Researcher: The target is the molybdopterin synthase catalytic subunit from Alphaproteobacteria.

Target sequence: MAVSVKVQTERFDAGALLDALTGRDSSCGAVASFTGQVRGGDDLVALELEHYPGVTEQALGRIADEAVRRWSLGEAVIIHRVGRMAVGEPIVFVGASAPHRRAALEATSFMIDILKTQAPFWKREHTSSGSHWVEPRPGDDEAASAWLAGEKESTA

Starting minibinder: SFVKKVFKEAYALARSAKSHRELKRGLREKKEIIEKNGYPDEEVQEIGQVMVSEIWSLFDSLR

Folding the sequences together gives this model.
């Protein structure tokens, strides 16, 4: 399968995930990846993500499938954590293998931009003063809309 | 029933929301209304699962 999607509470090893993508397909000259992690600041103690099993994986799968189709990827990988994560912990790994660097980089950016708005995650921040639900930023909507309107056309 | 009314409002939300951001917030609020109405935790999770599955799919299909 060209697409691998997993949602889990357990920490993943981003280096191992990248290694697994590397060298698997001799027709792919590029591998790109992104790792998101919990950014500190404003007395943040932990980030917590809620989701609905099944719905989440289907949404991530659709995003990865589109990336594979749009950039002719060799593989697309999305590993996303849920539950409580302390500052500095990894949240998400996205990886793409492609014939050329632009496709790998663009597809990786596409998958990150789209999943931030179109995957059903609900984000809660735990601080020393309490907990609150995090509103997604308007910039996230703009980035996703640009890809969907074709303003960030594929060059693969 | 009460849950049926909440679902009716969630379906309206899927049609009126302008973004996934609005959809996420509205769905969270609908689940909280059910929680505050004294339903057992297990039933709230089951209702939430069905509600999010139906409404998320509907919202995406309308775009």
């Amino acid at each position: 399968m060209a697409v691998s999607v997993k949602v889990q509470t357990e920490r993943f090893d981003a280096g191992a995930l990248l290694d697994a993508l590397t060298g698997r397909d001799s027709s792919c000259g590029a591998v790109a990846s992104f790792t998101g992690q919990v950014r500190g600041g404003d007395d943040l103690v932990a980030l917590e993500l809620e989701h609905y099993p099944g719905v989440t994986e289907q949404a991530l799968g659709r995003i990865a499938d589109e990336a594979v189709r749009r950039w002719s990827l060799g593989e697309a990988v999305i590993i996303h954590r849920v539950g409580r994560m302390a500052v500095g912990e990894p949240i998400v790994f996205v990886g793409a293998s492609a014939p050329h660097r632009r496709a790998a980089l663009e597809a990786t950016s596409f998958m990150i931009d789209i999943l931030k708005t179109q995957a059903p995650f609900w984000k809660r921040e735990h601080t020393s003063s309490g907990s609150h639900w995090v509103e997604p930023r308007p910039g996230d909507d703009e980035a996703a809309s640009a890809w969907l309107a074709g303003e960030k056309e594929s060059t693969a | 029933s009460f849950v049926k009314k909440v679902f009716k409002e969630a379906y309206a939300l899927a049609r009126s929301a302008k973004s996934h951001r609005e959809l996420k917030r509205g769905l969270r609020e609908k689940k909280e209304i059910i929680e505050k109405n004294g339903y057992p935790d297990e039933e709230v999770q089951e209702i939430g699962q069905v509600m999010v599955s139906e409404i998320w799919s509907l919202f995406d299909s309308l775009r």

Modeller: Every structure and binding outcome here is computed rather than measured.

Researcher: The first variant combines R28N and K31R in the binder's second helix. R28 forms a salt bridge with target E50 and lies against W122 and W133, while K31 hydrogen-bonds to target Y52. How is it predicted to fare against the starting sequence?

Modeller: Far worse, with no reliable placement on the target. Short, neutral asparagine probably cannot replace arginine's charge or cover the tryptophans, but either swap could be responsible.

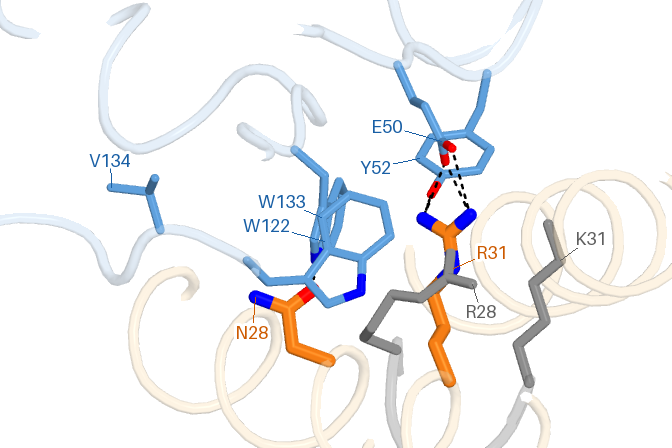
R28N and K31R near target E50, Y52, W122 and W133, with old side chains gray, new ones orange and target residues blue. These views use one predicted model apiece and draw its polar contacts as dashes; some don't hold up in repeat predictions, and the text doesn't count them.

Researcher: Binder D41, early in the third helix, has no steady target contact. What is the expected outcome of D41P?

Modeller: Probably improved binding, so this becomes the parent sequence for further swaps. P41 also stays clear of the target. Binder W56 gains contact with target V55, while binder H20 and R25 lose their links to target T117 and E135, respectively. Proline may steady the start of the helix, but the contacts don't explain the gain.

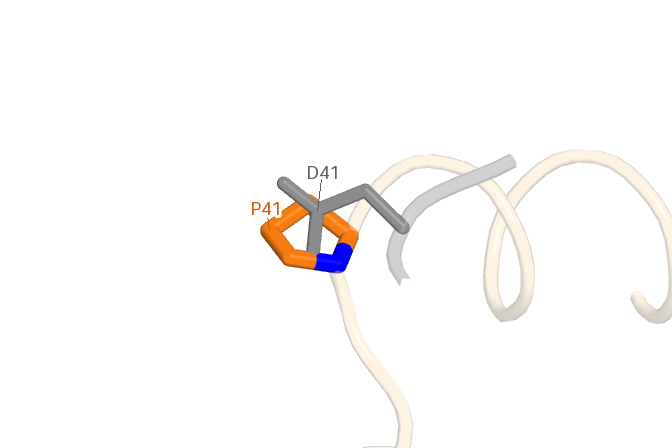
D41P, with no target residue close enough to draw.

Researcher: Binder L27, in the second helix, rests against target W122. Is L27I a predicted improvement or regression?

Modeller: An improvement, and it is kept. I27 still meets W122, although binder K31 loses its hydrogen bond to target Y52 and binder V52 leaves W122. Isoleucine branches closer to the backbone, which may fit this ring better.

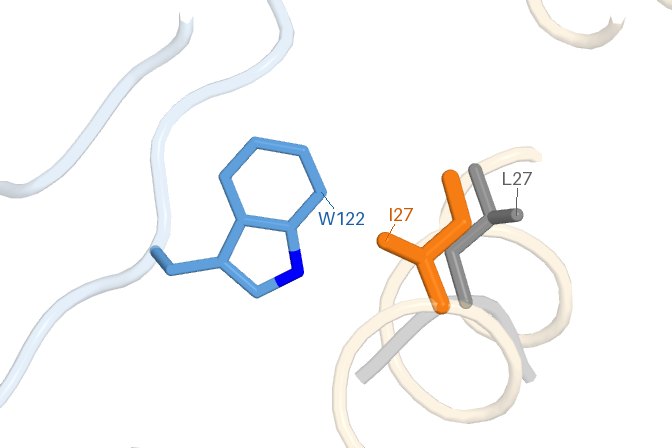
L27I beside target W122.

Researcher: Next are R28L and D60E. Binder R28 now touches target W133 and pairs with E135, and binder D60, in the third helix, pairs with target R62. Is predicted binding impaired?

Modeller: Not at all; it's enhanced, and both swaps carry forward. L28 contacts both W122 and W133, E60 keeps the salt bridge, and binder Q45 gains a hydrogen bond to the backbone of target H51. Leucine plausibly suits the aromatic patch, and glutamate has more reach, but their contributions can't be separated.

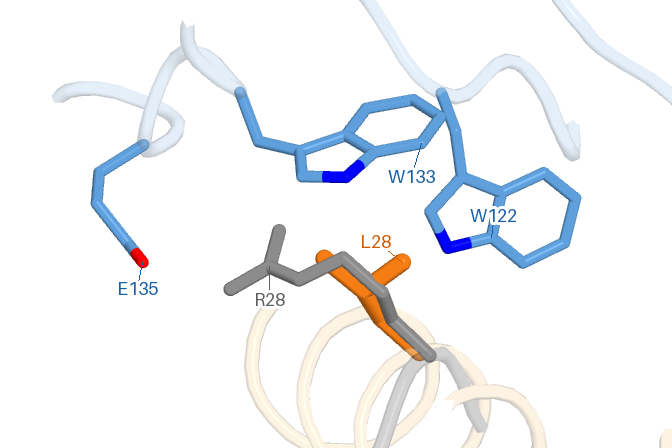
R28L among target W122, W133 and E135.

Researcher: I27L restores leucine where the binder's isoleucine touches target W122. How does it fare against the parent sequence in the predictions?

Modeller: Far worse, so isoleucine stays. L27 still reaches W122, but the bond from binder Q45 to target H51 disappears. Isoleucine is preferred in both backgrounds, suggesting that shape matters here beyond hydrophobicity.

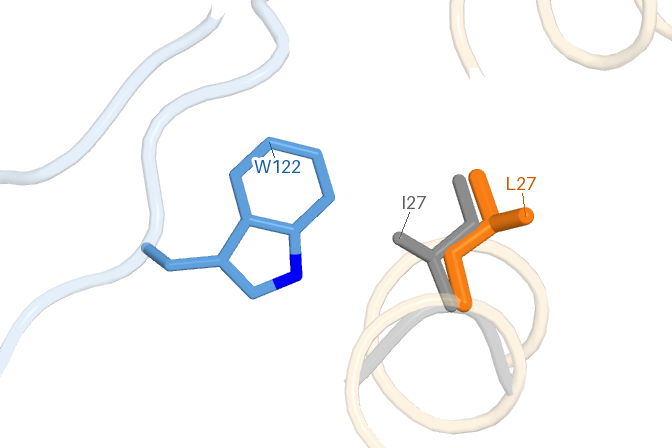
I27L next to target W122.

Researcher: Binder L28 sits against target W122 and W133, and binder E60 bridges to target R62. What is expected from L28F with E60S?

Modeller: Probably greatly diminished binding, and no dependable arrangement of the complex emerges. Phenylalanine may crowd the tryptophans, and serine cannot form a salt bridge. Either could account for it.

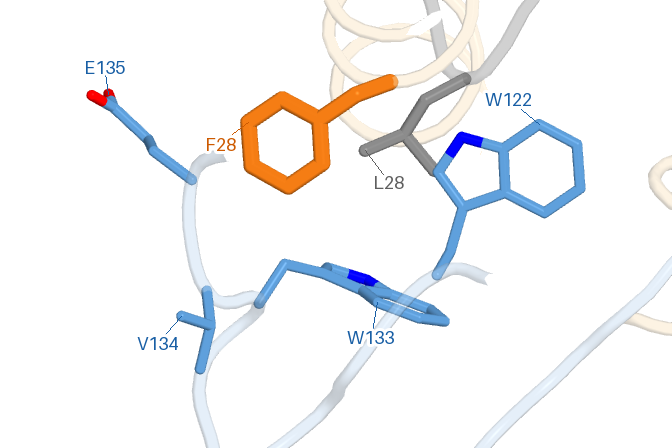
L28F near target W122, W133, V134 and E135.

Researcher: The binder's V52, in the third helix, contacts the target's Y52 and V55. Is V52Q a modelled improvement or regression?

Modeller: A large regression, leaving the binder's position uncertain. A longer, polar side chain probably fits poorly where compact valine meets an aromatic ring and another valine.

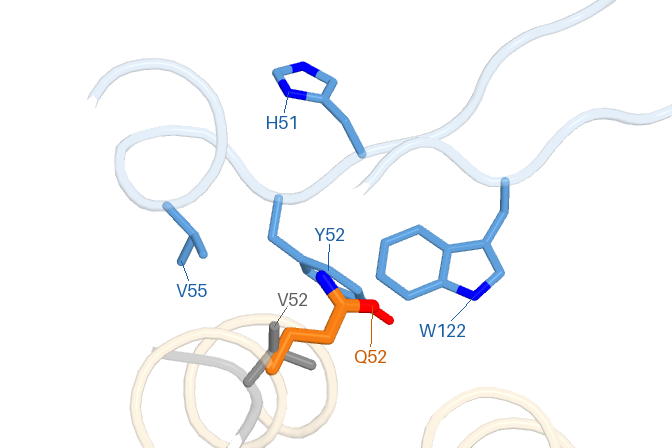
V52Q laid onto the parent's pose, with target H51, Y52, V55 and W122.

Researcher: Binder G48, a turn earlier in that helix, only grazes target Y52. Does G48I impair predicted binding?

Modeller: Yes, it's impaired. I48 does settle against Y52, but binder Q45 loses both that ring and its bond to target H51. Binder K31 also comes close to target R124, another positive charge. The added bulk seems to displace more useful contacts.

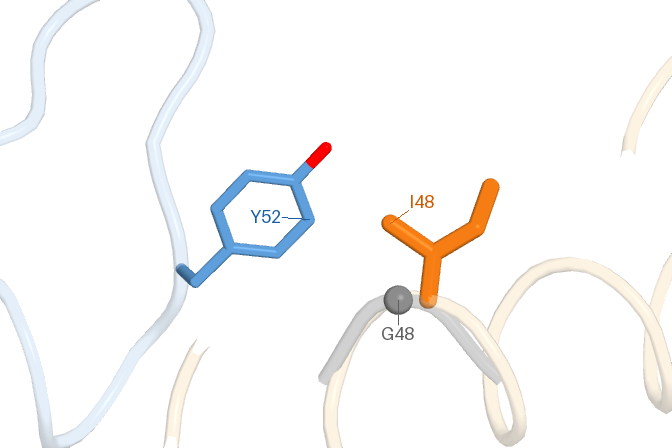
G48I beside target Y52.

Researcher: Now take H20N with L28F, both in the second helix. Binder H20 touches target Q118, and L28 touches the two target tryptophans. How does this variant fare computationally?

Modeller: Far worse than the parent sequence, with no trustworthy pose. Both variants containing F28 do badly, which fits crowding there. Each carries another swap, though, and here the smaller asparagine may give up the Q118 contact.

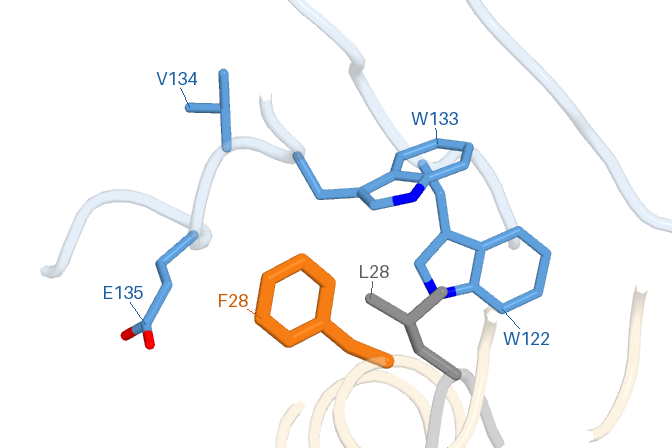
L28F with target W122, W133, V134 and E135.

Researcher: Binder Q45, in the third helix, hydrogen-bonds to the backbone of target H51 and leans on Y52. What outcome is expected for Q45Y?

Modeller: Probably much weaker binding, and the binder can't be placed with confidence. A rigid tyrosine is unlikely to reproduce the backbone bond that glutamine's slim, flexible side chain makes.

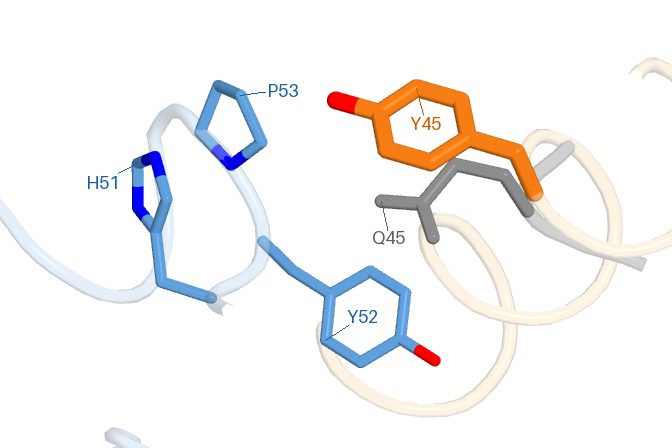
Q45Y laid onto the parent's pose, near target H51, Y52 and P53.

Researcher: Binder R21, in the second helix, lies against target P136 and pairs with D141, while L28 covers target W122 and W133. Is R21F with L28K a predicted improvement or regression?

Modeller: A large regression, without a credible bound structure. One swap removes the charge that complements D141, and the other puts a charge in leucine's place by the tryptophans. Either may be costly.

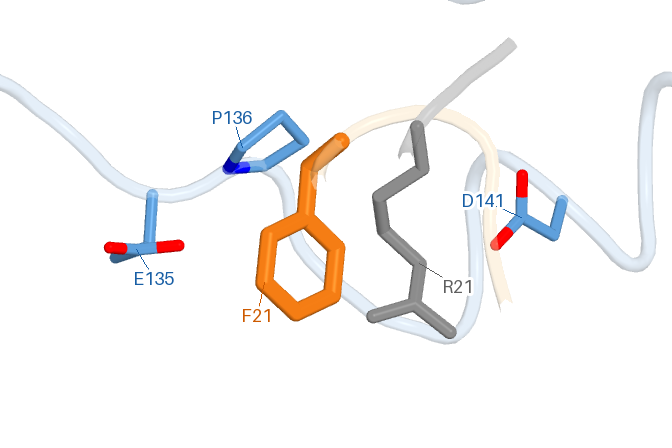
R21F near target E135, P136 and D141.

Researcher: In the same helix, binder R25 just brushes target E135, and K31 now forms a salt bridge with target E50. Is modelled binding impaired by R25W with K31R?

Modeller: Yes, severely. Yet W25 spreads over target V134, E135 and P136, and R31 keeps the bridge while adding contact with W133. These contacts don't explain the drop. K31R has now appeared in two poor variants, but never alone.

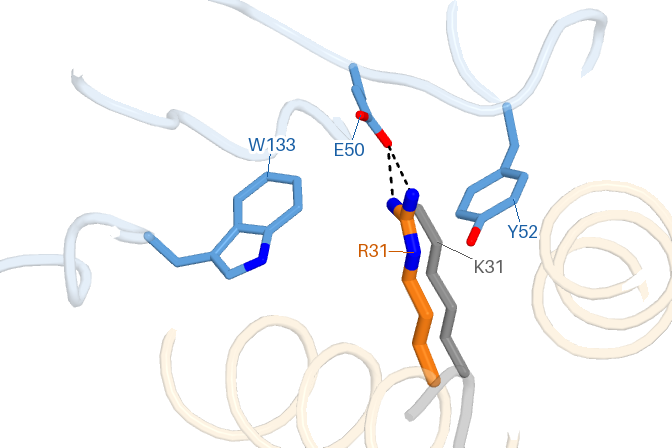
K31R among target E50, Y52 and W133.

Researcher: Binder K24, in the second helix, hydrogen-bonds to the backbone of target T117 and A119. It also rests on W122 and bonds to it through its own backbone. Binder Q49, in the third, touches target Y52 and bonds to the P53 backbone. How is K24A with Q49I predicted to fare?

Modeller: Far worse, and the docking becomes uncertain. Neither new side chain can hydrogen-bond, so the variant probably loses anchors on both helices at once.

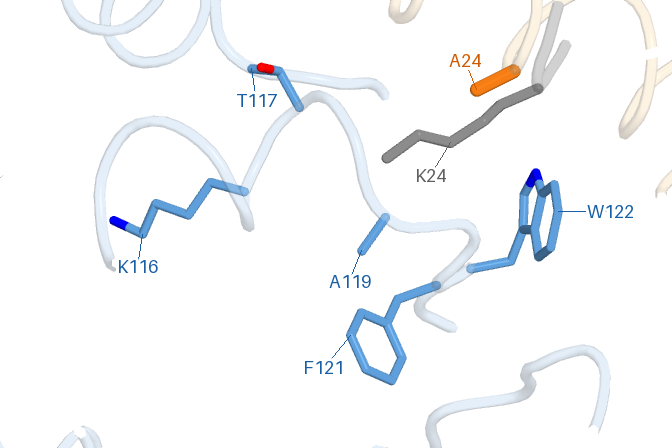
K24A near target K116, T117, A119, F121 and W122.

Researcher: K24R changes that same binder lysine, together with E60S at the salt bridge to target R62. What is the expected outcome?

Modeller: Probably greatly diminished binding. R24 retains lysine's contacts, but S60 hardly reaches R62. Binder W56 gains contact and a hydrogen bond with target Q118, while binder Q45 loses its bond to target H51. The missing salt bridge is a plausible cause, since both E60S variants do badly, though arginine's bulk could contribute.

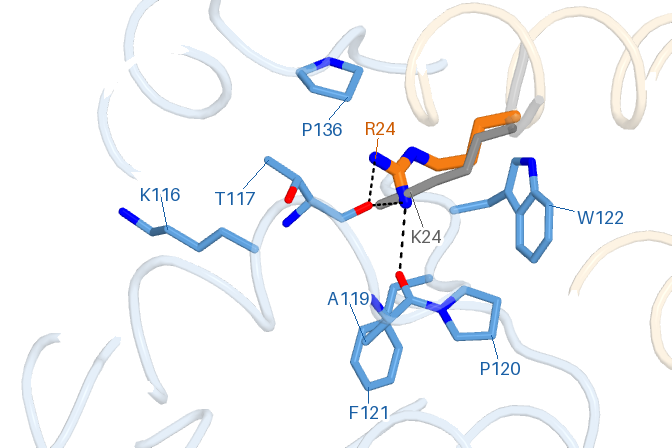
K24R with target K116, T117, A119, P120, W122 and P136.

Researcher: Binder Q45 and Q49 both touch target Y52, and they bond to the backbone of target H51 and P53, respectively. Is Q45F with Q49K a computed improvement or regression?

Modeller: A large regression. Both replacements still touch Y52, and binder K24 gains contact with target T117, but both glutamine hydrogen bonds vanish. As with Q45Y, this suggests that the target loop needs polar partners in the right geometry.

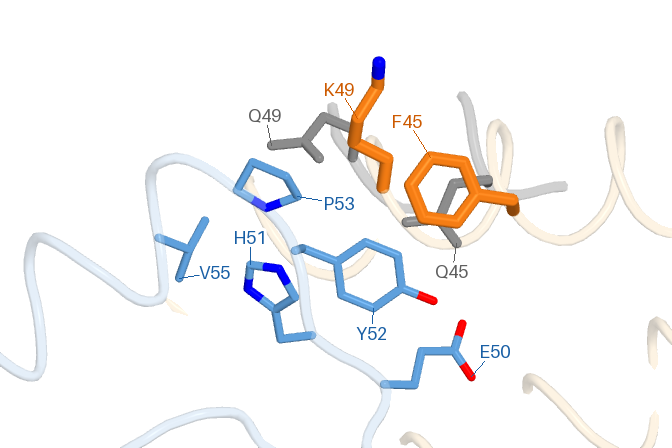
Q45F and Q49K along target E50, H51, Y52, P53 and V55.

Researcher: Binder N37, in the second helix, and Y39, in the following loop, make no steady target contacts. Do N37E and Y39F impair predicted binding?

Modeller: Not at all; it's enhanced, and both are kept. Neither new residue steadily touches the target, so direct contacts don't explain this. An effect on the binder's own fold is possible, from either swap.

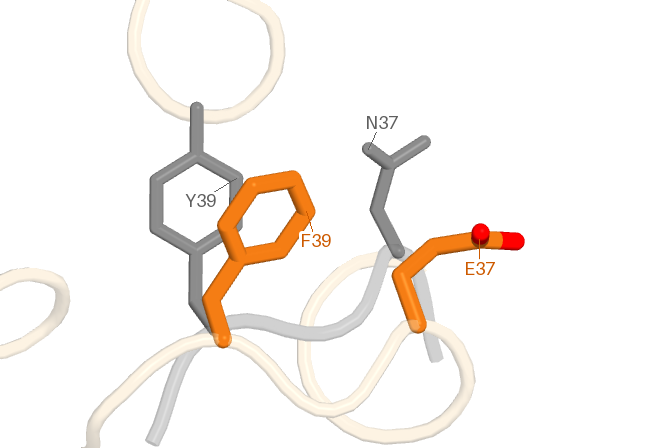
N37E and Y39F, with the earlier binder laid onto the variant's pose and no target residue close enough to draw.

Researcher: Which design is best overall?

Modeller: That last variant, carrying L27I, R28L, N37E, Y39F, D41P and D60E. It is predicted to bind far better than the starting design, with a confidently modelled interface.

Final sequence: SFVKKVFKEAYALARSAKSHRELKRGILEKKEIIEKEGFPPEEVQEIGQVMVSEIWSLFESLR

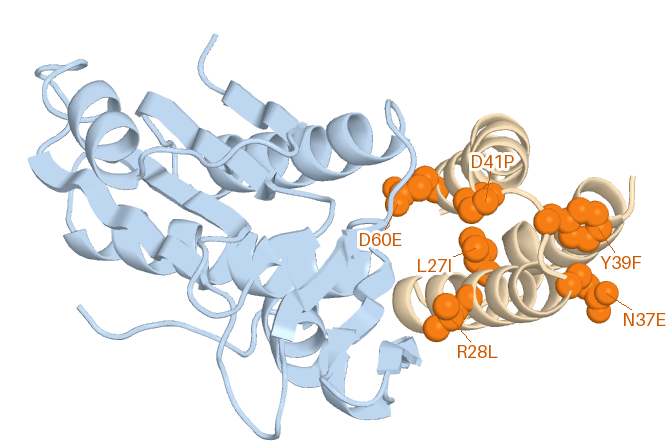
The final complex, with the target pale blue, the binder pale orange and the side chains that differ from the start as orange spheres.

Researcher: What does this target want from a binder?

Modeller: The predictions favor a well-fitted hydrophobic center around target W122, which binder I27, L28, V52 and W56 all touch. L28 extends to target W133, V52 to Y52, and W56 to V55, A119 and P120. The clearest preferences are isoleucine over leucine at binder position 27 and valine over glutamine at 52.

Around that center, they favor hydrogen bonds to the target's backbone: binder K24 to K116 and A119, Q45 to H51, and Q49 to P53. Complementary charges complete the final interface, with binder R21, R25, K31, E35 and E60 pairing with target D141, E135, E50, R124 and R62, respectively. None of those pairs is tested in isolation.

The predictions argue against isoleucine's bulk at binder position 48 and an aromatic ring at 45. Paired swaps also caution, less firmly, against phenylalanine at 28, arginine at 31 and serine at 60. Extra contact alone is no guide to predicted binding, and positions off the interface, such as binder 41, can improve it too.